# Designing an antibody against cellulose synthase operon protein C

The target, from cellulose synthase operon protein C of Enterobacteriaceae: MLNLARKKPADAEQVYAYGLYMSGNGQDQAALTHLAALPASQWTDNIRELDTRLRSDQVIAQANRLRDGGQETQAIALLKQAARIRAHSLDAG

The starting antibody Fv: VH: QVQLQQSGTELMRPGASVKISCKAFGYNFEYYFMNWMKQRPGQGLDWIGYIDPGDGDTTNNRKFKGKATLTVDRSSSTAYMELSSLTSEDSAVYYCARGDLVTLSFDYWGQGTLVTVSA VL: DIVLTQSPTYLAVSLGQRATISCRASESLILNDINNLHWYQQKPGQPPKLLIYRASDLQSGIPARFSGSGSRTDFTLTINPVETDDVATYYCQQALKLPYTFGSGTKLEIK

Predicted structure:
């Protein structure tokens, strides 16, 4: 298992590959932090898509926890935000 | 950098209304709920409610129903809270704070707006 | 509404020593193995600042001498070692159920 992007995250392709590796190991927040270390001016479409997917997935997971805990109004509000994040994937927020 | 900038101190009379602003910088305003908190001098914090800036939907603490009305202006990335029928019990510092969607913590806060209601 | 009871109300600690602040919830804050409790620091004239989220996770930019522990209903914020910059009031906050609620606060002073 190769960790090249973790050791020298200066190349967008290496940052993306390591982000995918972290995501595949269930380390979504670590992956988001890793992507964010690359200056926004160097972000590729792959990095933006991965960032958007990871952020939306984390919001959906929180919504599911809230629904399971009986907080349906909050869960629905979060799902609207997850959908909004996916629809506006190019924003630097 | 994320920043929330609130409007200045308000000196008000009982029975009046006041509208406090919270302008957001450095992040996508529509992607995070905006929360409001009340803090009276020497007392703890009360959560007033939040607003979804994407569609204007609000969720309010029943303690503030009829007292606080939350709105947004998406074009200026500004949230507002209007306090109606002011009494001395409304004298407090009011904060806006960004709500993290994953943890539901308040990760960035405005500097606060002092509202003083006196006869 | 979920009530959060903090103790002590006032805490005086010598520089370099450990401060321990307690927060007890009127009902369990755990949901799917996540404790929905957050800690904030508030210095006079300033807004609160997030220190710890989900009971034990350190917010970015917060010194490692701050830590959180506990689960379900009993939670602790620990400051070790205490420094002069830590003079503040500390609040816990639950995010399990609406309305979100805060503890009454613990004021930390240096002896």
């Amino acid at each position: 298992m190769l960790n090249l992007a973790r050791k020298k995250p200066a190349d967008a392709e290496q940052v993306y590959a390591y982000g995918l590796y972290m995501s595949g190991n269930g380390q979504d927040q670590a992956a988001l932090t890793h992507l964010a270390a690359l200056p926004a001016s160097q972000w590729t479409d792959n990095i933006r898509e991965l960032d958007t997917r990871l952020r939306s997935d984390q919001v959906i997971a929180q919504a599911n926890r809230l629904r399971d805990g009986g907080q349906e109004t909050q869960a629905i509000a979060l799902l609207k935000q997850a959908a909004r994040i996916r629809a506006h994937s190019l924003d630097a927020g | 950098q994320v920043q929330l900038q609130q409007s200045g101190t308000e000196l008000m009379r009982p029975g009046a209304s006041v509208k406090i602003s919270c302008k957001a910088f450095g992040y996508n305003f529509e992607y995070y709920f905006m929360n409001w908190m009340k803090q009276r001098p020497g007392q703890g914090l009360d959560w007033i409610g939040y607003i979804d800036p994407g569609d204007g939907d609000t969720t309010n603490n029943r303690k503030f129903k009829g007292k606080a009305t939350l709105t947004v202006d998406r074009s200026s990335s500004t949230a507002y809270m209007e306090l109606s029928s002011l009494t001395s019990e409304d004298s407090a510092v009011y904060y806006c704070a960004r709500g993290d969607l994953v943890t539901l913590s308040f990760d960035y806060w405005g500097q606060g707006t002092l509202v003083t209601v006196s006869a | 509404d979920i009530v959060l009871t903090q103790s002590p109300t006032y805490l005086a600690v010598s520089l370099g020593q450990r401060a321990t602040i307690s927060c007890r919830a009127s009902e369990s804050l755990i949901l799917n193995d996540i404790n929905n409790l957050h800690w904030y620091q508030q210095k006079p004239g300033q807004p609160p600042k997030l220190l710890i989220y989900r009971a034990s996770d350190l917010q970015s930019g917060i010194p490692a001498r701050f830590s959180g522990s506990g689960s379900r209903t009993d939670f602790t914020l620990t400051i070790n070692p205490v420094e002069t910059d830590d003079v503040a009031t500390y609040y816990c906050q639950q995010a399990l159920k609406l309305p979100y609620t805060f503890g009454s606060g613990t004021k930390l002073e240096i002896k």

Binder residues are marked HC (heavy chain) or LC (light chain) and numbered sequentially along each chain; unmarked residues are the target's. All structures and binding effects here are computed by a model, not measured.

The site is mostly helical. At the start, HC D52, D55 and D57 form salt bridges with K80, and HC D52 also with R84. CDR-H3 lies against Q58, V59, Q62, L66, L78 and Q81, while the light chain meets Q62, R65, Q71 and Q74. Each round makes one swap in the working design, the best so far.

## Round 1

Problem: What does HC Y32W do in CDR-H1?

Solution: Predicted affinity holds steady. Both rings only graze R55 and Q81, so the larger one finds little extra to grip.

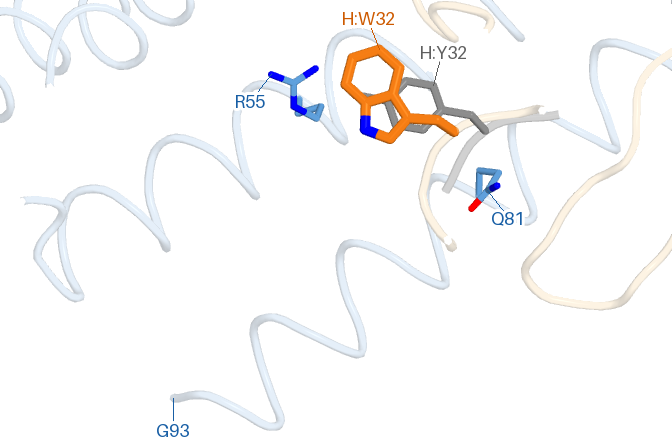
HC Y32W near R55 and Q81, with the old side chain gray, the new one orange and target residues blue. Dashes in these pictures mark polar contacts in a single prediction; the text goes by what most predictions agree on, which may be fewer bonds.

## Round 2

Problem: How does LC L98H fare in CDR-L3?

Solution: It ranks worse. Leucine rests against Q74, whereas histidine ends up at A87, and packing on Q62, R65 and Q81 is lost elsewhere. The polar ring seems to disturb how the antibody sits.

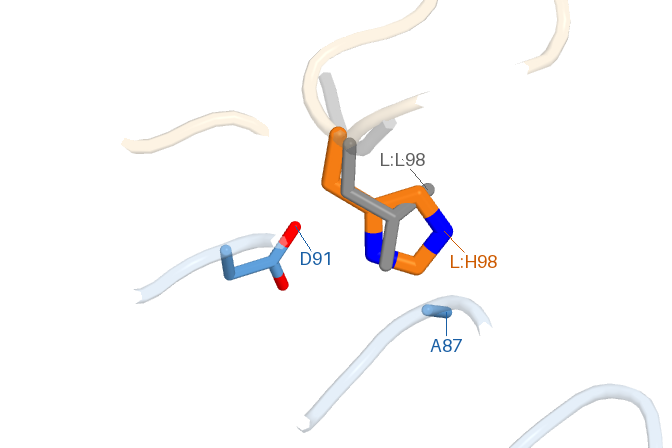
LC L98H with A87 and D91, the old binder overlaid on the new pose.

## Round 3

Problem: What follows from HC F33I in CDR-H1?

Solution: The ranking barely moves. Phenylalanine covers A77, L78 and Q81; the smaller isoleucine keeps only Q81. New contacts elsewhere, including HC T59 on T73 and a backbone hydrogen bond between LC L96 and Q74, may compensate.

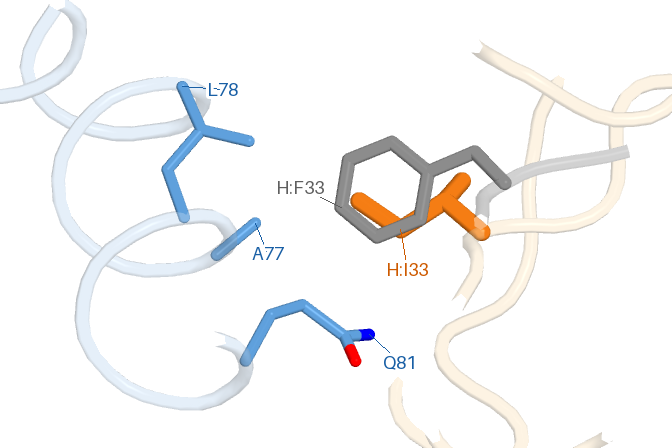
HC F33I beside A77, L78 and Q81.

## Round 4

Problem: What is the effect of HC L101M in CDR-H3?

Solution: Computed binding stays level. Methionine, similarly hydrophobic, takes over leucine's contacts with V59, L78 and Q81, although HC F33 slips off L78.

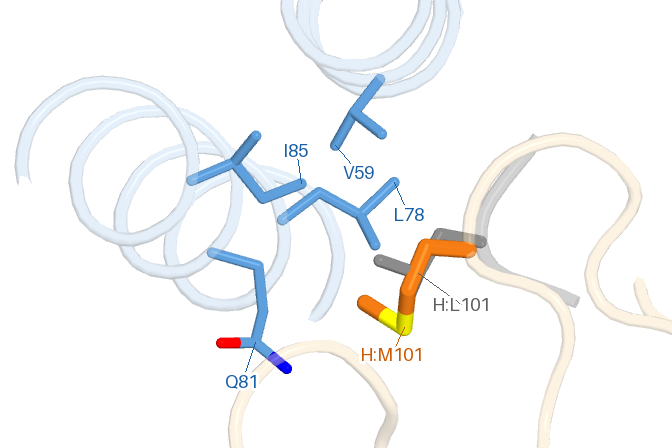
HC L101M among V59, L78, Q81 and I85.

## Round 5

Problem: What happens with LC Y100L in CDR-L3?

Solution: The predicted loss is large. Tyrosine hydrogen-bonds to Q74, which leucine's side chain cannot do, and the variant has no reliable placement. That bond probably anchors the loop, though the ring may matter too.

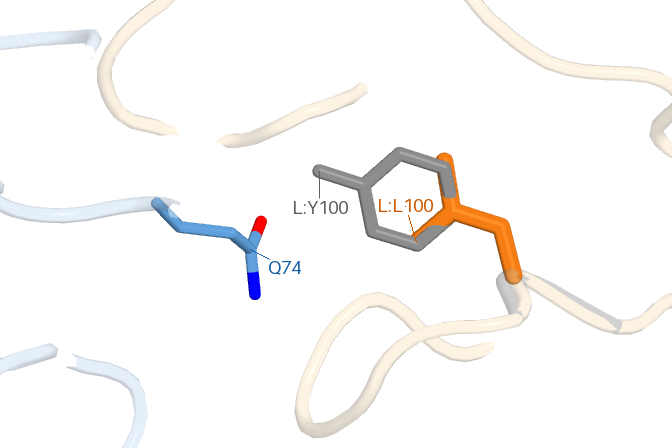
LC Y100L near Q74, overlaid on the earlier pose.

## Round 6

Problem: How does LC N35D fare in CDR-L1?

Solution: It ranks about the same. Neither residue touches the target consistently, so the added charge has no evident partner.

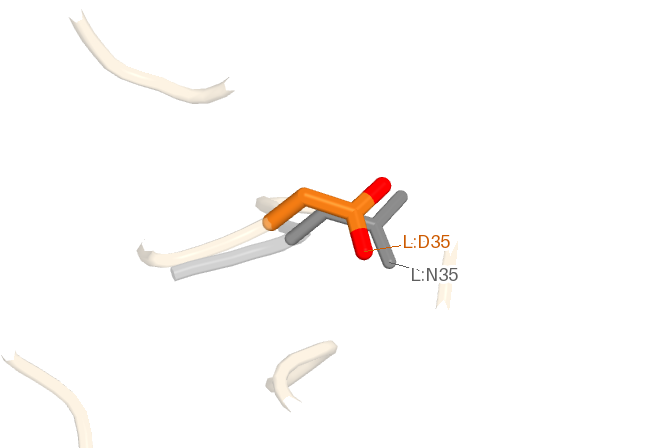
LC N35D, with no target residue close enough to draw.

## Round 7

Problem: What does HC Y50E do in CDR-H2?

Solution: Computed binding goes down. Tyrosine brushes Q74 and A77, while glutamate makes no lasting contact. So light a touch hardly explains the drop; the ring may support neighboring loops.

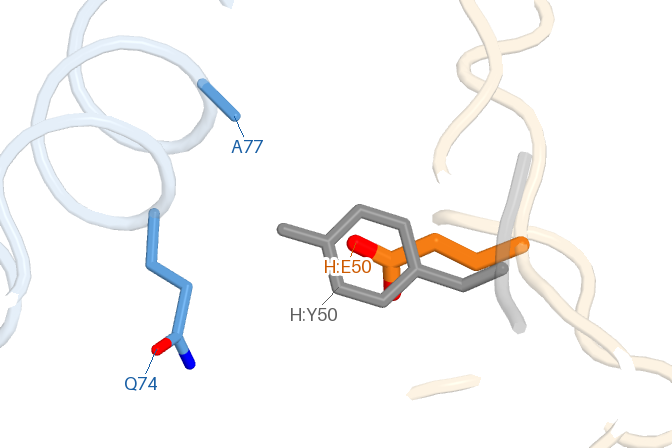
HC Y50E near Q74 and A77.

## Round 8

Problem: What follows from LC L31K in CDR-L1?

Solution: Predicted affinity decreases. Leucine lies against R65 and G69, but with lysine the model cannot settle on a pose. A positive charge beside R65 is a plausible cause.

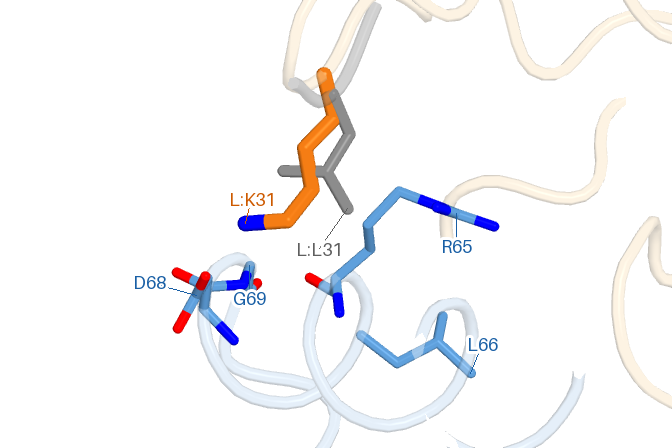
LC L31K near R65, L66, D68 and G69, overlaid on the earlier pose.

## Round 9

Problem: What is the effect of LC L96E in CDR-L3?

Solution: There is no clear predicted change. Both residues skim L66, Q71 and Q74, and glutamate nears R65 without forming a salt bridge. Q62 trades its hydrogen bond with LC R54 for a backbone one with HC V102.

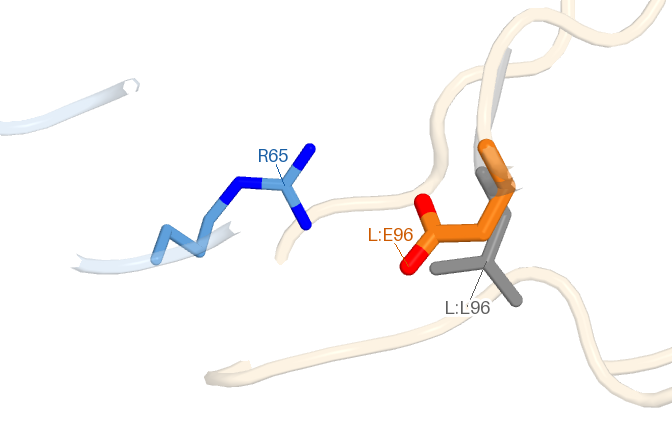
LC L96E near R65.

## Round 10

Problem: What happens with HC Y31Q in CDR-H1?

Solution: It ranks better and becomes the working design. Tyrosine sits on I85 and H88, with a backbone hydrogen bond to Q81. The slimmer, flexible glutamine lies against R84 and H88 and hydrogen-bonds to the R84 backbone.

The pose also shifts: HC L101 leaves V59 and gains I85, HC V102 moves from Q58 to R55, LC L31 gains Q62, and HC F33 loses L78. The benefit may come from this reseating as much as from the new bond.

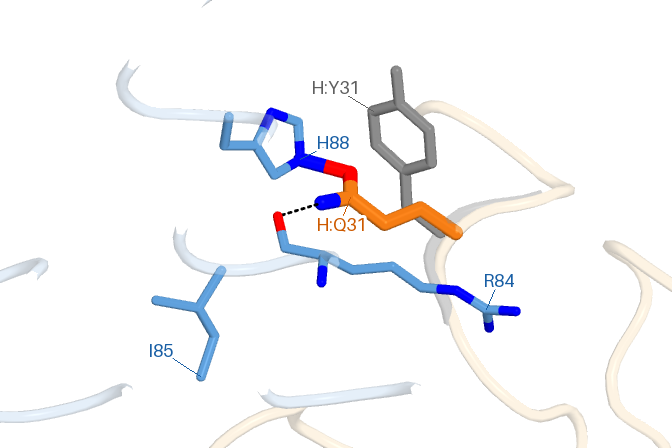
HC Y31Q with R84, I85 and H88, the old binder overlaid on the new pose.

## Round 11

Problem: How does HC L104Q fare in CDR-H3?

Solution: A predicted gain results, and the swap is carried forward. Glutamine keeps leucine's contact with L78 and adds a hydrogen bond to Q81, apparently suiting a spot where hydrophobic and polar surfaces meet. Elsewhere, LC N32 gains A61 and HC V102 loses V59.

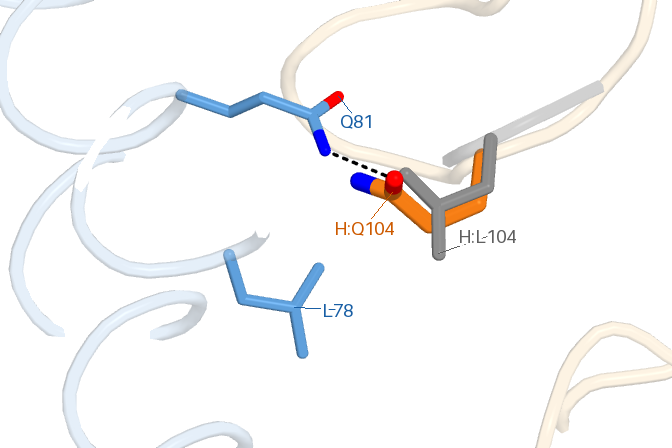
HC L104Q beside L78 and Q81.

## Round 12

Problem: What does LC L98H do in the current working design?

Solution: Computed binding goes down sharply. Leucine now both rests on Q74 and shares a backbone hydrogen bond with it; histidine leaves the pose uncertain. As in round 2, the ring seems a poor substitute against Q74.

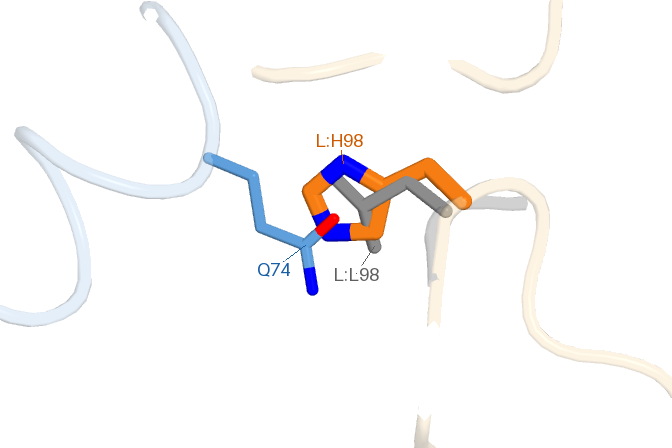
LC L98H near Q74, overlaid on the earlier pose.

## Round 13

Problem: What does HC Y32W do in the current working design?

Solution: The ranking is again essentially unchanged. Tyrosine only grazes D91, while tryptophan settles against H88. However, HC Q31 loses its hydrogen bond with R84, and the effects may cancel.

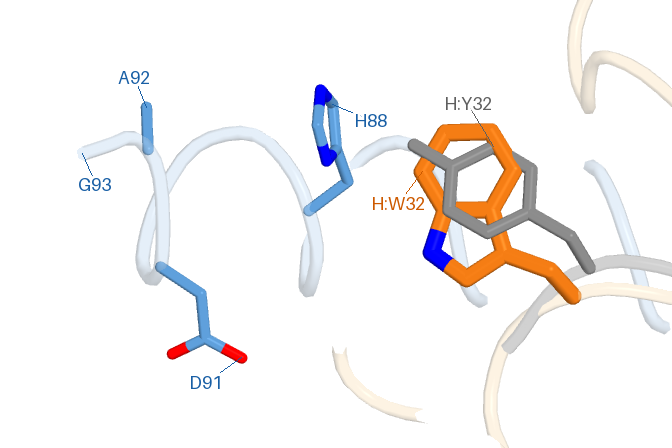
HC Y32W near H88, D91, A92 and G93.

## Round 14

Problem: What follows from LC N32E in CDR-L1?

Solution: Predicted affinity stays about level. Asparagine touches A61 and hydrogen-bonds to its backbone and to R65. Glutamate lies along A61, Q62 and R65 and forms a salt bridge with R65, perhaps merely replacing what asparagine supplied. Nearby, LC L31 gains a backbone hydrogen bond with Q62, but LC R54 approaches the similarly charged R55.

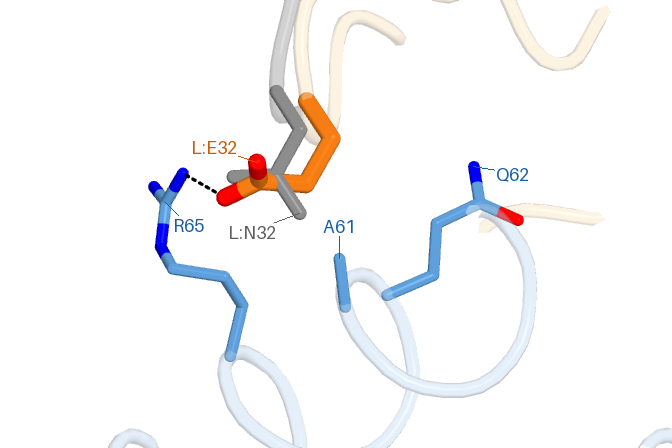
LC N32E beside A61, Q62 and R65.

## Round 15

Problem: What happens with LC L31M in CDR-L1?

Solution: It ranks much as before. Methionine covers Q62, R65 and L66 just as leucine does. Together with round 8, this suggests that the position suits an uncharged, hydrophobic side chain.

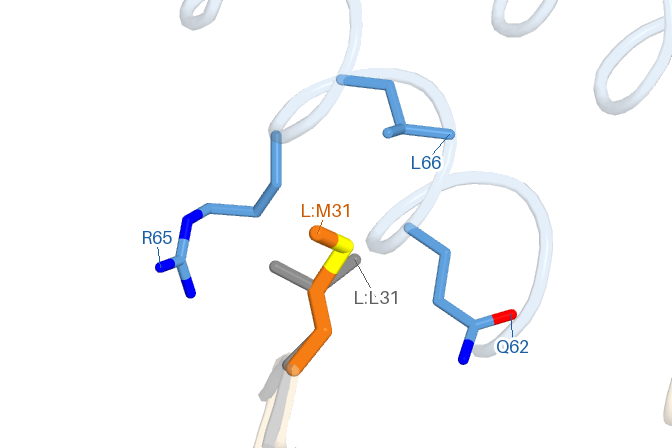
LC L31M beside Q62, R65 and L66.

## Round 16

Problem: What is the effect of HC V102W in CDR-H3?

Solution: Predicted affinity increases, and the swap is kept. Valine touches R55 and I85. Tryptophan gives up I85 but keeps R55, reaches L32 and hydrogen-bonds to Q58. Its broad ring and NH group probably suit this mixed surface.

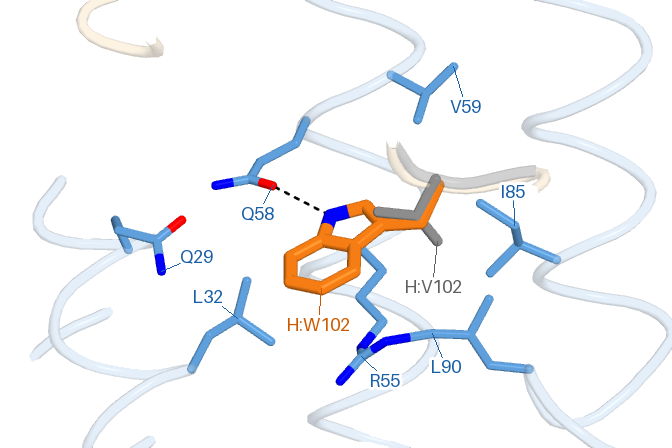
HC V102W among Q29, L32, R55, Q58, V59, I85 and L90.

## The final design

The best design carries HC Y31Q, L104Q and V102W. It ranks far better than the start, and its predicted interface is confident.

Final sequence: VH: QVQLQQSGTELMRPGASVKISCKAFGYNFEQYFMNWMKQRPGQGLDWIGYIDPGDGDTTNNRKFKGKATLTVDRSSSTAYMELSSLTSEDSAVYYCARGDLWTQSFDYWGQGTLVTVSA VL: DIVLTQSPTYLAVSLGQRATISCRASESLILNDINNLHWYQQKPGQPPKLLIYRASDLQSGIPARFSGSGSRTDFTLTINPVETDDVATYYCQQALKLPYTFGSGTKLEIK

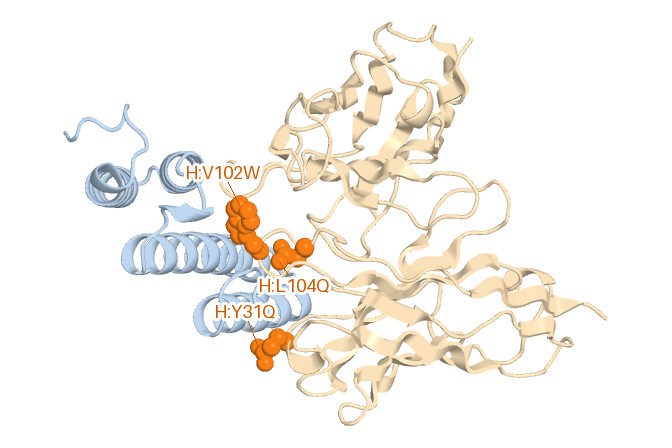
The final complex, target pale blue and binder pale orange, with side chains that differ from the start as orange spheres.

## What this target wants

In the heavy chain, the predictions favor side chains that can both pack and hydrogen-bond: glutamine at HC 31 against R84 and H88, tryptophan at HC 102 against L32, R55 and Q58, and glutamine at HC 104 against L78. That last residue's bond to Q81 is absent from the final model, so its role is less certain. Hydrophobic residues suit HC 33 and HC 101, near Q81. HC D52, D55 and D57 keep their salt bridges with K80, though no swap tests them.

In the light chain, the predictions favor leucine at LC 98 and tyrosine at LC 100, both near Q74 at the start. Beside R65, they accept leucine or methionine at LC 31 and asparagine or glutamate at LC 32.

They disfavor lysine at LC 31, histidine at LC 98, leucine at LC 100 and glutamate at HC 50. Extra bulk at HC 32 and negative charge at LC 35 or LC 96 bring no predicted gain.